# Reshaping an antibody interface against a plasmid stabilization protein

The target, a bacterial plasmid stabilization protein: MYVLEFFNSAKKDLKSIDKQNQAFILDSLEAFAQSFSSTNEKSLMRSAKIKKLKGQKETLYRLKLRTYRVIYKKYEDRLVILVLHVTTREGTYK

The starting antibody Fv: VH: QVQLVESGGGVVQPGRSLRLSCAASGFTLKSFAMHWVRQAPGKGLEWVAVIRRLSVIIYSVDSVKGRFTISRDNSKNTLFLQMNSLRAEDTAVYYCAKDLKPGTSSYTIEVWGQGTTVTVSS VL: QSVLTQPPSVSAAPGQKVTISCSGSSSDTGNNGVSWYQQLPGTAPKLLIYDSNKRASGIPDRFSGSKSGTSTTLGITGLQTGDEADYYCGTDDLVEFDLVFGGGTKLTVL

Modelled complex:
Amino acid sequence: MYVLEFFNSAKKDLKSIDKQNQAFILDSLEAFAQSFSSTNEKSLMRSAKIKKLKGQKETLYRLKLRTYRVIYKKYEDRLVILVLHVTTREGTYK
Amino acid sequence: QVQLVESGGGVVQPGRSLRLSCAASGFTLKSFAMHWVRQAPGKGLEWVAVIRRLSVIIYSVDSVKGRFTISRDNSKNTLFLQMNSLRAEDTAVYYCAKDLKPGTSSYTIEVWGQGTTVTVSS
Amino acid sequence: QSVLTQPPSVSAAPGQKVTISCSGSSSDTGNNGVSWYQQLPGTAPKLLIYDSNKRASGIPDRFSGSKSGTSTTLGITGLQTGDEADYYCGTDDLVEFDLVFGGGTKLTVL
Repeated sequence: MYVLEFFNSAKKDLKSIDKQNQAFILDSLEAFAQSFSSTNEKSLMRSAKIKKLKGQKETLYRLKLRTYRVIYKKYEDRLVILVLHVTTREGTYK
Repeated sequence: QVQLVESGGGVVQPGRSLRLSCAASGFTLKSFAMHWVRQAPGKGLEWVAVIRRLSVIIYSVDSVKGRFTISRDNSKNTLFLQMNSLRAEDTAVYYCAKDLKPGTSSYTIEVWGQGTTVTVSS
Repeated sequence: QSVLTQPPSVSAAPGQKVTISCSGSSSDTGNNGVSWYQQLPGTAPKLLIYDSNKRASGIPDRFSGSKSGTSTTLGITGLQTGDEADYYCGTDDLVEFDLVFGGGTKLTVL
């Protein structure tokens, strides 16, 4: 069972978002982590809800949640999903 | 009715471990965020840890991070606090606490247990 | 870092009204609701007010809550000797995943 962790940058991103959308994002990420599997991840990639980002030395992923984009990495050995950023579509390129 | 009963408190030496249990009745534990809150003698309330409804977000106050672990067994309707590397400043009454709203991220404690006392002294 | 500030003590005579303030540096875009808890001597805390102004089940309407900006107030009218207790405000920070309590206010009924 995967757990969610949030990097300080993701916490700062979330603080700039209104409380109702914060709650939506957190509820969505909890459901995503609870059902996380390689099968579910591949399914979300086929529907373009997840995209593997072109990384340097670490593999990063982007999850779509309405207008929000969540950048995360996963640690399969520790069963952790680490959220790095939460941005809008316009913010994804910054 | 909704009831929370803590157990597992006691007197221990610094550096030792204790495991607190909280038996829940009158509601389904897995449907709510659950908390531990402590109160040192003569002091105010200090939130210690939360486990959210789906058990994928678990968080604790910095002073206990890496030492205390909140967990639950939904089949036994029981919440736990594993306390390792105990220090004198961990001496307190520990309350098990049920959040008000099912499936929400808002934290409001609706029901408190009566508490279990942990004393860390040589 | 959220800090909730309460007066350390308040007092009033039976039948009178008292207010207890809770001030914080919560988010400028909107605050989480503030909750109020009563702790009678030697007992566990009990929820009085949630979402700043909603009474918990079974709480008499002489307990009320209000909010203005970053300040929240618990009002108690018709004071009784049985209201002598410690009162705590609390709020959550969803982003930090913590619940923060004020330092508490001791109410003395004289």

Numbering runs sequentially along each chain rather than by an antibody scheme. The site on the target combines a strand carrying L4 and F6 with helices that present hydrophobic L14 and L26, basic K11, K15 and K19, and acidic D27 and E30. The heavy-chain CDR-H2 loop meets the strand and the surface around E30, while light-chain CDR-L1 and CDR-L3 cover the lysines and nearby hydrophobic residues.

All structures, and whether each change helps or harms binding, are computed predictions that no measurement has confirmed. Each variant is made from and compared with the best design so far, called the incumbent.

## Heavy-chain S55G and light-chain D93E

Heavy-chain S55 in CDR-H2 has no persistent target contact, and light-chain D93 in CDR-L3 only grazes target K15. What follows from removing one side chain and lengthening the other?

Result: The variant ranks higher and becomes the incumbent. G55 and E93 merely brush target M1 and K15, respectively, but light-chain N31 now rests against target K19 and light-chain L94 against target L26. The loops may settle better, though neither substitution can be credited alone.

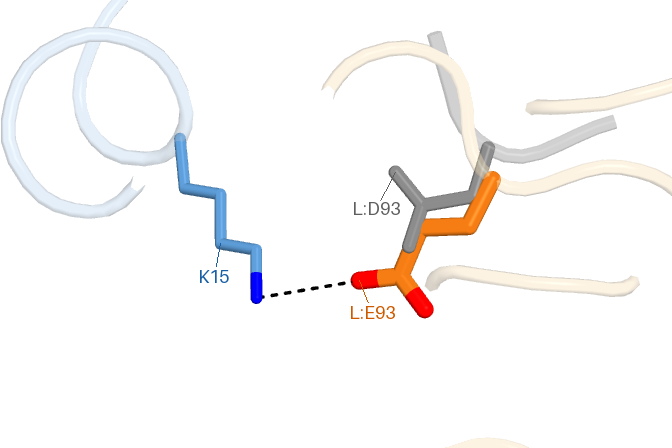
Light-chain D93E beside target K15, with the old side chain gray, the new one orange and target residues blue. Only one of the repeated predictions is pictured each time, with dashes for its possible hydrogen bonds; the text goes by what most predictions agree on, which may be fewer bonds.

## Heavy-chain R52Y

R52 in CDR-H2 lies against target E30 and forms a salt bridge with it. How does a neutral aromatic ring compare?

Result: The modelled interface improves, and R52Y is carried forward. Y52 still lies against E30. Heavy-chain R53 gains a salt bridge to target D27, heavy-chain L54 a backbone hydrogen bond to E30, and light-chain F97 a contact with target K11. The ring may position its neighbours well enough to outweigh the lost charge pair.

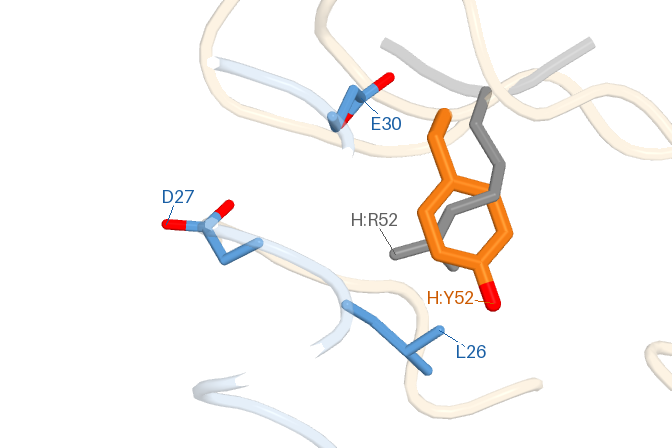
Heavy-chain R52Y with target L26, D27 and E30.

## Heavy-chain R53Y and light-chain E96W

In the incumbent, heavy-chain R53 forms a salt bridge with target D27, and light-chain E96 in CDR-L3 forms another with target K15. What happens when both become aromatic?

Result: This variant ranks far lower and is dropped. It has no reliably predicted placement, so its contacts cannot be read. Losing two charge pairs while adding bulk is a plausible cause, but the effects are not separated.

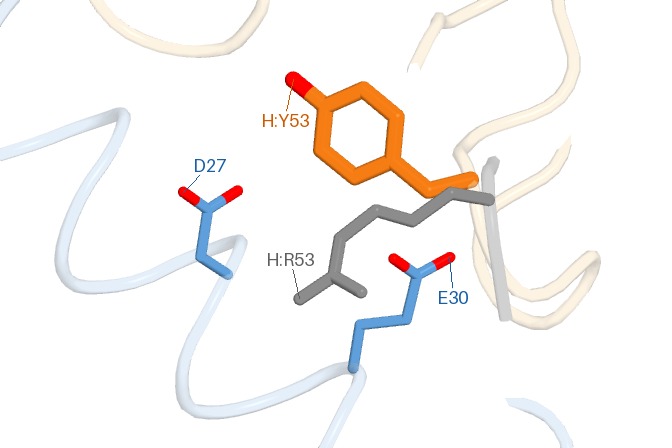
Heavy-chain R53Y with target D27 and E30.

## Light-chain N31Y and N32W

In CDR-L1, N31 rests against target K19, which N32 only skims. How do two large rings fare here?

Result: The modelled interface deteriorates sharply, and the incumbent stays. Y31 hardly reaches K19, W32 leans on target K15, and heavy-chain Y52 gains a hydrogen bond to target D27. Despite these new contacts, one or both rings may be too bulky for this polar, lysine-rich surface.

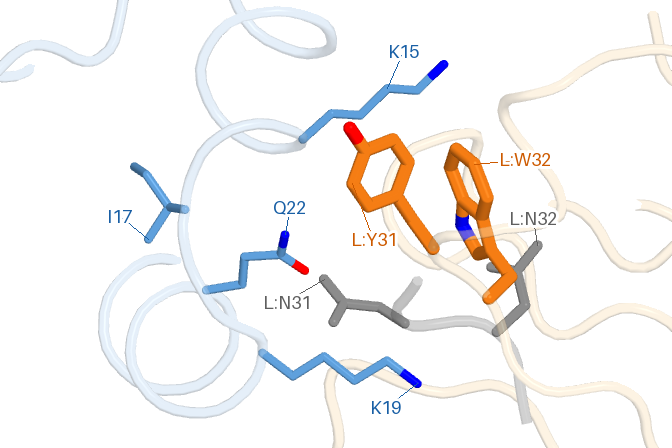
Light-chain N31Y and N32W with target K15, I17, K19 and Q22.

## Heavy-chain T104S

T104 in CDR-H3 sits against target A23. What is the effect of removing its methyl group while keeping the hydroxyl?

Result: The variant ranks about level and is not adopted. S104 trades the A23 contact for a backbone hydrogen bond to target D27, and the two changes may roughly cancel.

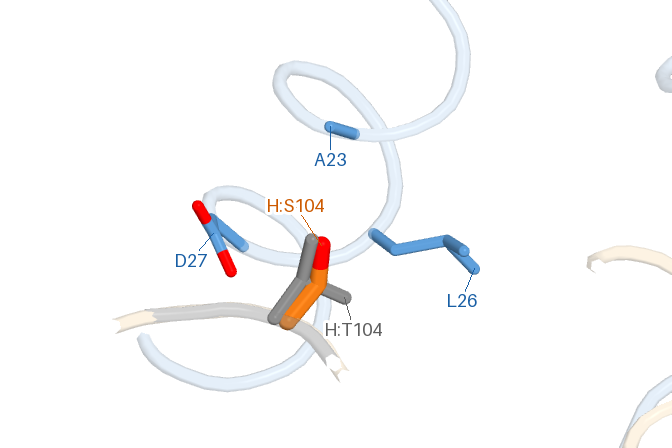
Heavy-chain T104S with target A23, L26 and D27.

## Heavy-chain Y52K

Y52 lies against target E30. What does a positive charge do when returned to this position as lysine?

Result: The variant ranks far worse, so tyrosine remains. K52 makes only glancing contact with E30 and no salt bridge. Since tyrosine outranks both arginine and lysine, the position seems to value a firm packing surface over a flexible positive side chain.

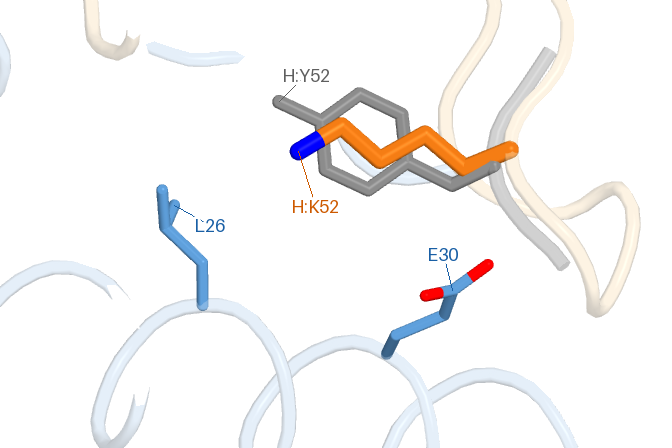
Heavy-chain Y52K with target L26 and E30.

## Light-chain N31Q

N31 contacts target K19. Does extending its amide by one methylene matter?

Result: The ranking is essentially unchanged, and N31 stays. Q31 hydrogen-bonds to the target backbone at K15, I17 and K19. These bonds may largely replace ones made with water, leaving little net gain.

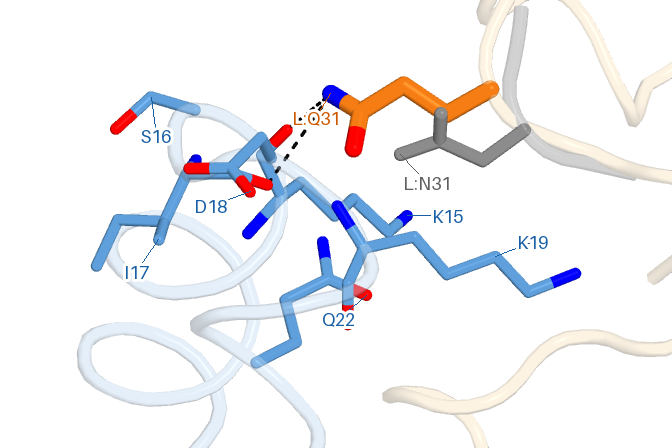
Light-chain N31Q with target K15 through K19 and Q22.

## Heavy-chain R53N and L54H

R53 pairs with target D27. L54 fits against target E30, A31 and Q34 and makes a backbone hydrogen bond to E30. How do asparagine and histidine serve in their places?

Result: The pair ranks much lower and is set aside. No dependable arrangement of the complex emerges. Asparagine cannot keep the salt bridge, and histidine may disturb the packing, but this variant alone cannot divide the blame.

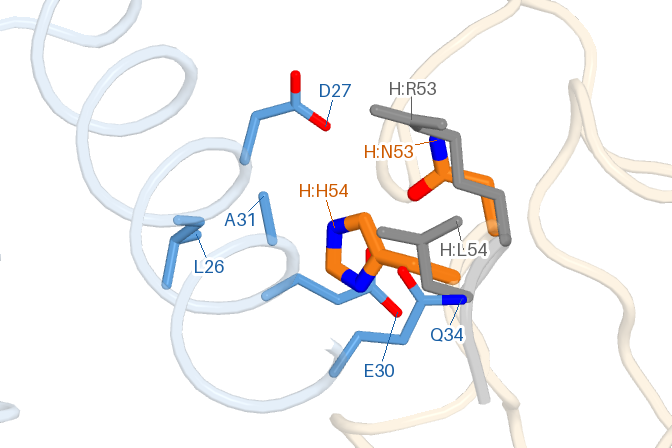
Heavy-chain R53N and L54H, laid onto the earlier design's pose, with target D27, E30, A31 and Q34.

## Light-chain V95F

V95 in CDR-L3 nestles among target L14, K15 and Q22. What does a larger hydrophobic side chain do there?

Result: The modelled interface deteriorates, and valine is retained. F95 contacts target K12 instead. Heavy-chain Y52 loses target E30, light-chain E96 its salt bridge to K15, and light-chain F97 its contact with target L26. The ring probably does not fit the valine's space and displaces the antibody.

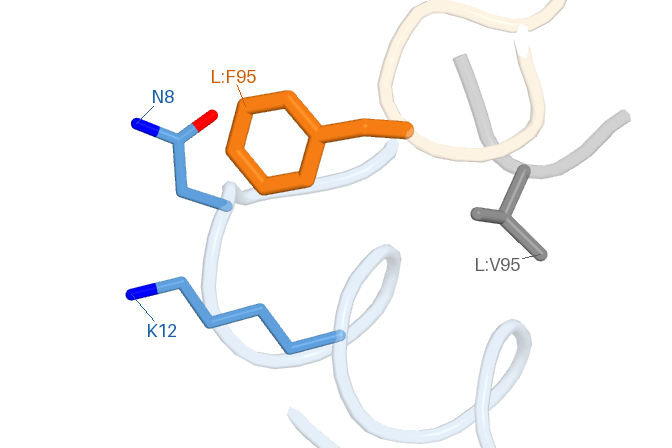
Light-chain V95F with target N8 and K12, the old binder laid onto the new pose.

## Light-chain F97W

F97 in CDR-L3 touches target F6, K11 and L26. How does the larger indole ring compare?

Result: Tryptophan ranks lower and is not kept. W97 retains all three partners and adds target L14, so the contacts do not explain the decline. Its shape or polar NH may suit this largely hydrophobic patch less well.

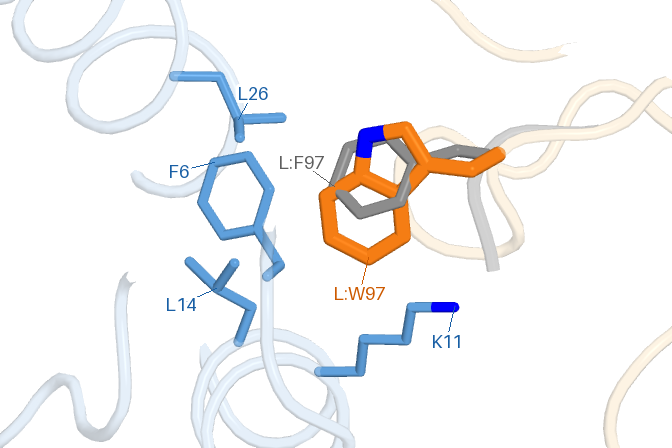
Light-chain F97W with target F6, K11, L14 and L26.

## Light-chain V95T

V95 meets target L14, K15 and Q22. What if a hydroxyl replaces one of its methyl groups?

Result: The variant ranks about the same, leaving the incumbent in place. T95 keeps only K15, and light-chain E96 loses its salt bridge to that lysine. Set beside V95F, this suggests that compact, branched shape matters more here than strict hydrophobicity.

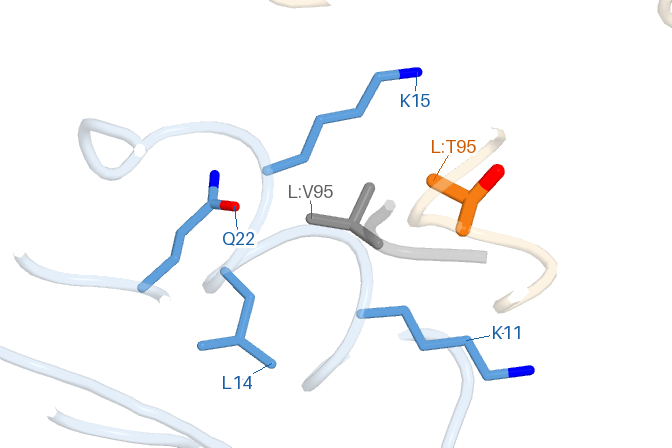
Light-chain V95T with target K11, L14, K15 and Q22.

## Heavy-chain I57V

I57 in CDR-H2 spans target L4 on the strand and E30 on a helix. What does shortening it by one carbon do?

Result: The variant ranks worse, and I57 stays. V57 reaches the same two residues, so no lost partner accounts for the outcome. It may fill the space between them less completely.

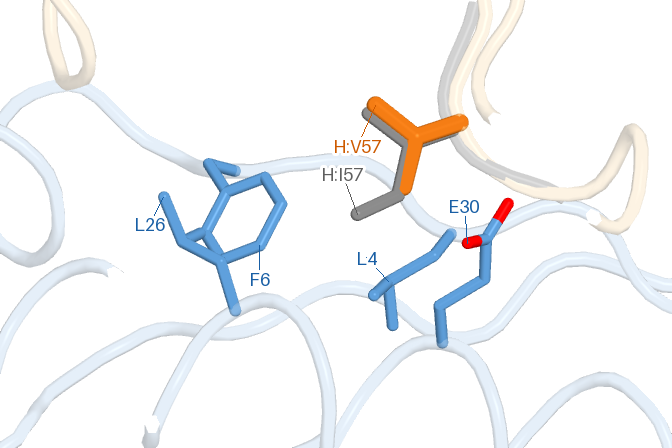
Heavy-chain I57V with target L4, F6, L26 and E30.

## Heavy-chain L54H

L54 covers target E30, A31 and Q34. How does histidine fare with heavy-chain R53 left intact?

Result: It ranks lower and is discarded. H54 keeps the E30 contacts and adds a hydrogen bond to Q34 but loses A31, whose methyl group probably suits leucine better. The decline is milder than with R53N included, suggesting that losing R53 added to the earlier damage.

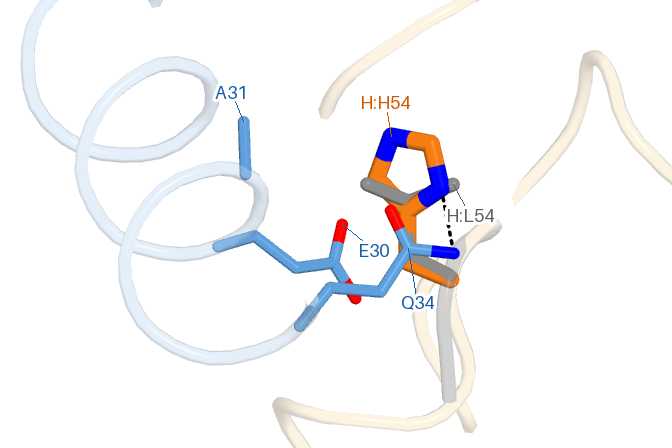
Heavy-chain L54H with target E30, A31 and Q34.

## Heavy-chain S105A

S105 in CDR-H3 makes no lasting contact with the target. Does removing its hydroxyl make a difference?

Result: The variant ranks better and is the new incumbent. A105 likewise has no regular target partner, although light-chain L94 gains contact with target Q22. Direct contacts offer no explanation, and an effect on loop shape is one possibility.

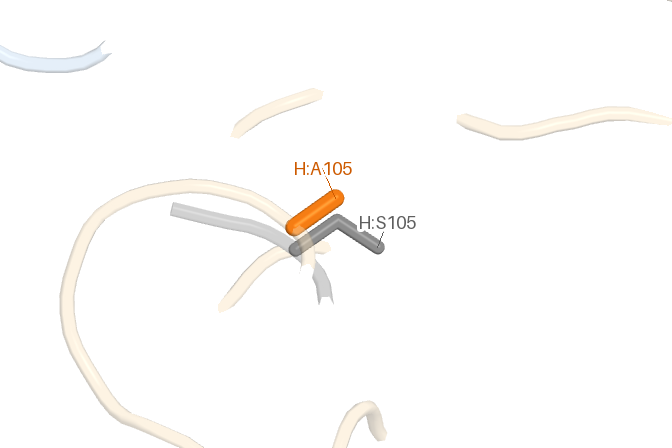
Heavy-chain S105A, with no target residue near enough to draw.

## Light-chain V95S and E96D

V95 sits against target L14, K15 and Q22, while E96 forms a salt bridge with K15. What happens when both shrink?

Result: The modelled interface deteriorates, and neither substitution is kept. S95 makes a backbone hydrogen bond to K15, and D96 only brushes target K11 and K15. Heavy-chain V56 loses target A33, and heavy-chain Y59 loses its hydrogen bond to the target F6 backbone. Reduced packing, shorter reach or both may be responsible.

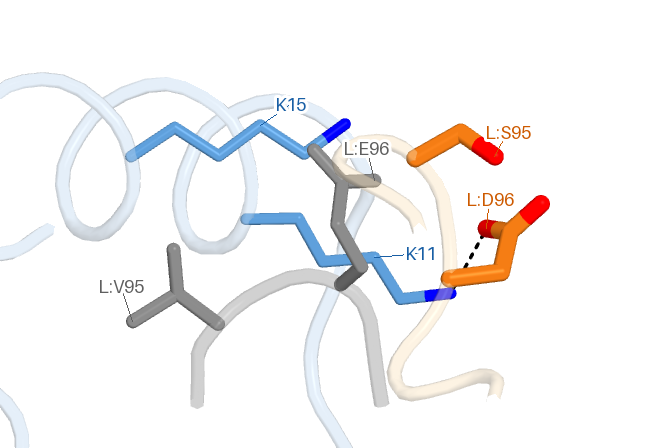
Light-chain V95S and E96D with target K11 and K15, the old binder laid onto the new pose.

## Heavy-chain I57L

I57 now contacts target L4, F6 and E30. What follows from moving its branch point without changing its size?

Result: Leucine ranks lower, so the incumbent holds. L57 keeps L4 and E30, adding a backbone hydrogen bond to the latter, but loses F6. Heavy-chain V56 and Y59 lose their hydrogen bonds to the target strand, and V56 also leaves target A33. Together with I57V, this suggests that both isoleucine's length and its branching matter.

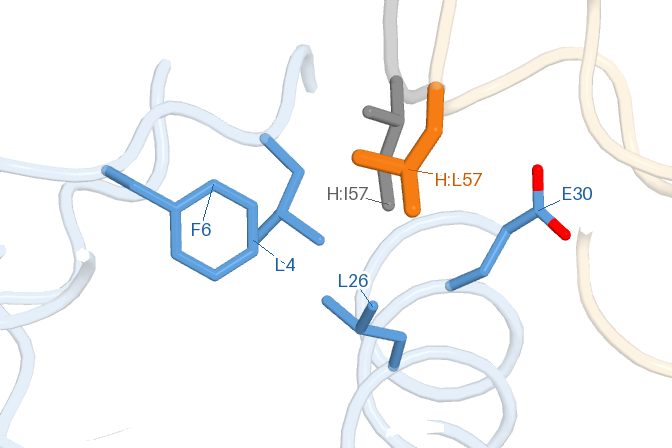
Heavy-chain I57L with target L4, F6, L26 and E30.

## Light-chain F97I

F97 lies against target F6, K11 and L26. How does a branched aliphatic side chain compare?

Result: The variant ranks far lower and is rejected. I97 retains only K11. Heavy-chain V56 loses target A33, heavy-chain Y59 its bond to F6, and light-chain L94 its contact with target Q22. With tryptophan also worse, the patch appears to fit a ring of phenylalanine's size.

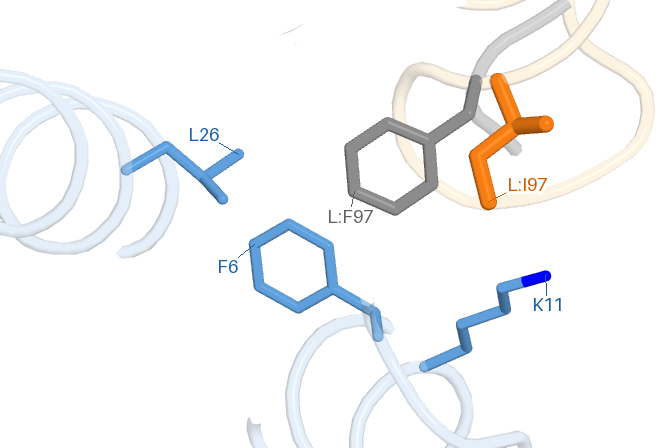
Light-chain F97I with target F6, K11 and L26.

## Heavy-chain T104S alongside A105

With alanine as its neighbour, T104 touches target A23 and D27. How does serine fare in this setting?

Result: The ranking again holds about steady, and threonine stays. S104 keeps only A23. Heavy-chain I57 gains a backbone hydrogen bond to target E30, while heavy-chain V56 and Y59 lose their links to target A33 and F6, respectively. The methyl group seems to matter little in either setting.

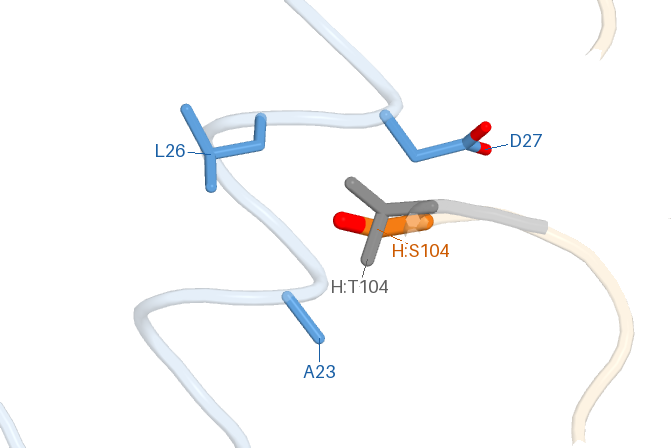
Heavy-chain T104S with target A23, L26 and D27.

## The final design and what the target wants

The best design carries heavy-chain R52Y, S55G and S105A with light-chain D93E. It ranks far above the start, and its interface is predicted with confidence.

Its sequence: VH: QVQLVESGGGVVQPGRSLRLSCAASGFTLKSFAMHWVRQAPGKGLEWVAVIYRLGVIIYSVDSVKGRFTISRDNSKNTLFLQMNSLRAEDTAVYYCAKDLKPGTASYTIEVWGQGTTVTVSS VL: QSVLTQPPSVSAAPGQKVTISCSGSSSDTGNNGVSWYQQLPGTAPKLLIYDSNKRASGIPDRFSGSKSGTSTTLGITGLQTGDEADYYCGTDELVEFDLVFGGGTKLTVL

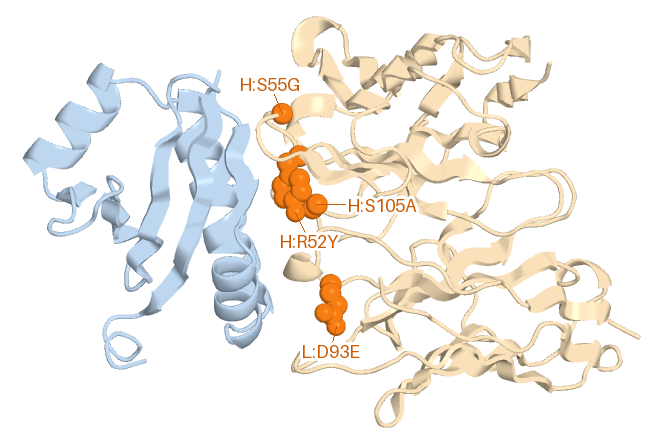
The final complex, with the target pale blue, the binder pale orange and side chains that differ from the start as orange spheres.

On the heavy chain, the predictions favor a closely fitted CDR-H2. R53 pairs with target D27, L54 covers target E30, A31 and Q34, and I57 fits against target L4, F6 and E30. Heavy-chain V56 and Y59, never varied, hydrogen-bond to the strand's backbone. Tyrosine is preferred at heavy-chain 52 and alanine at 105, perhaps indirectly, since neither is a steady contact in the final model.

On the light chain, they favor phenylalanine at 97 against target F6 and L26, and a compact valine or threonine at 95. Light-chain acids meet the target's lysines, with D51 and D92 at K19 and E96 at K15, although that last bridge can lapse at little predicted cost.

The predictions argue against a positive charge at heavy-chain 52, histidine at 54, and the paired substitutions that remove R53. They also disfavor two large rings at light-chain 31 and 32, or phenylalanine at 95. Even close relatives of heavy-chain I57 and light-chain F97 rank lower, so matching the surface's shape appears to count for more than adding contacts.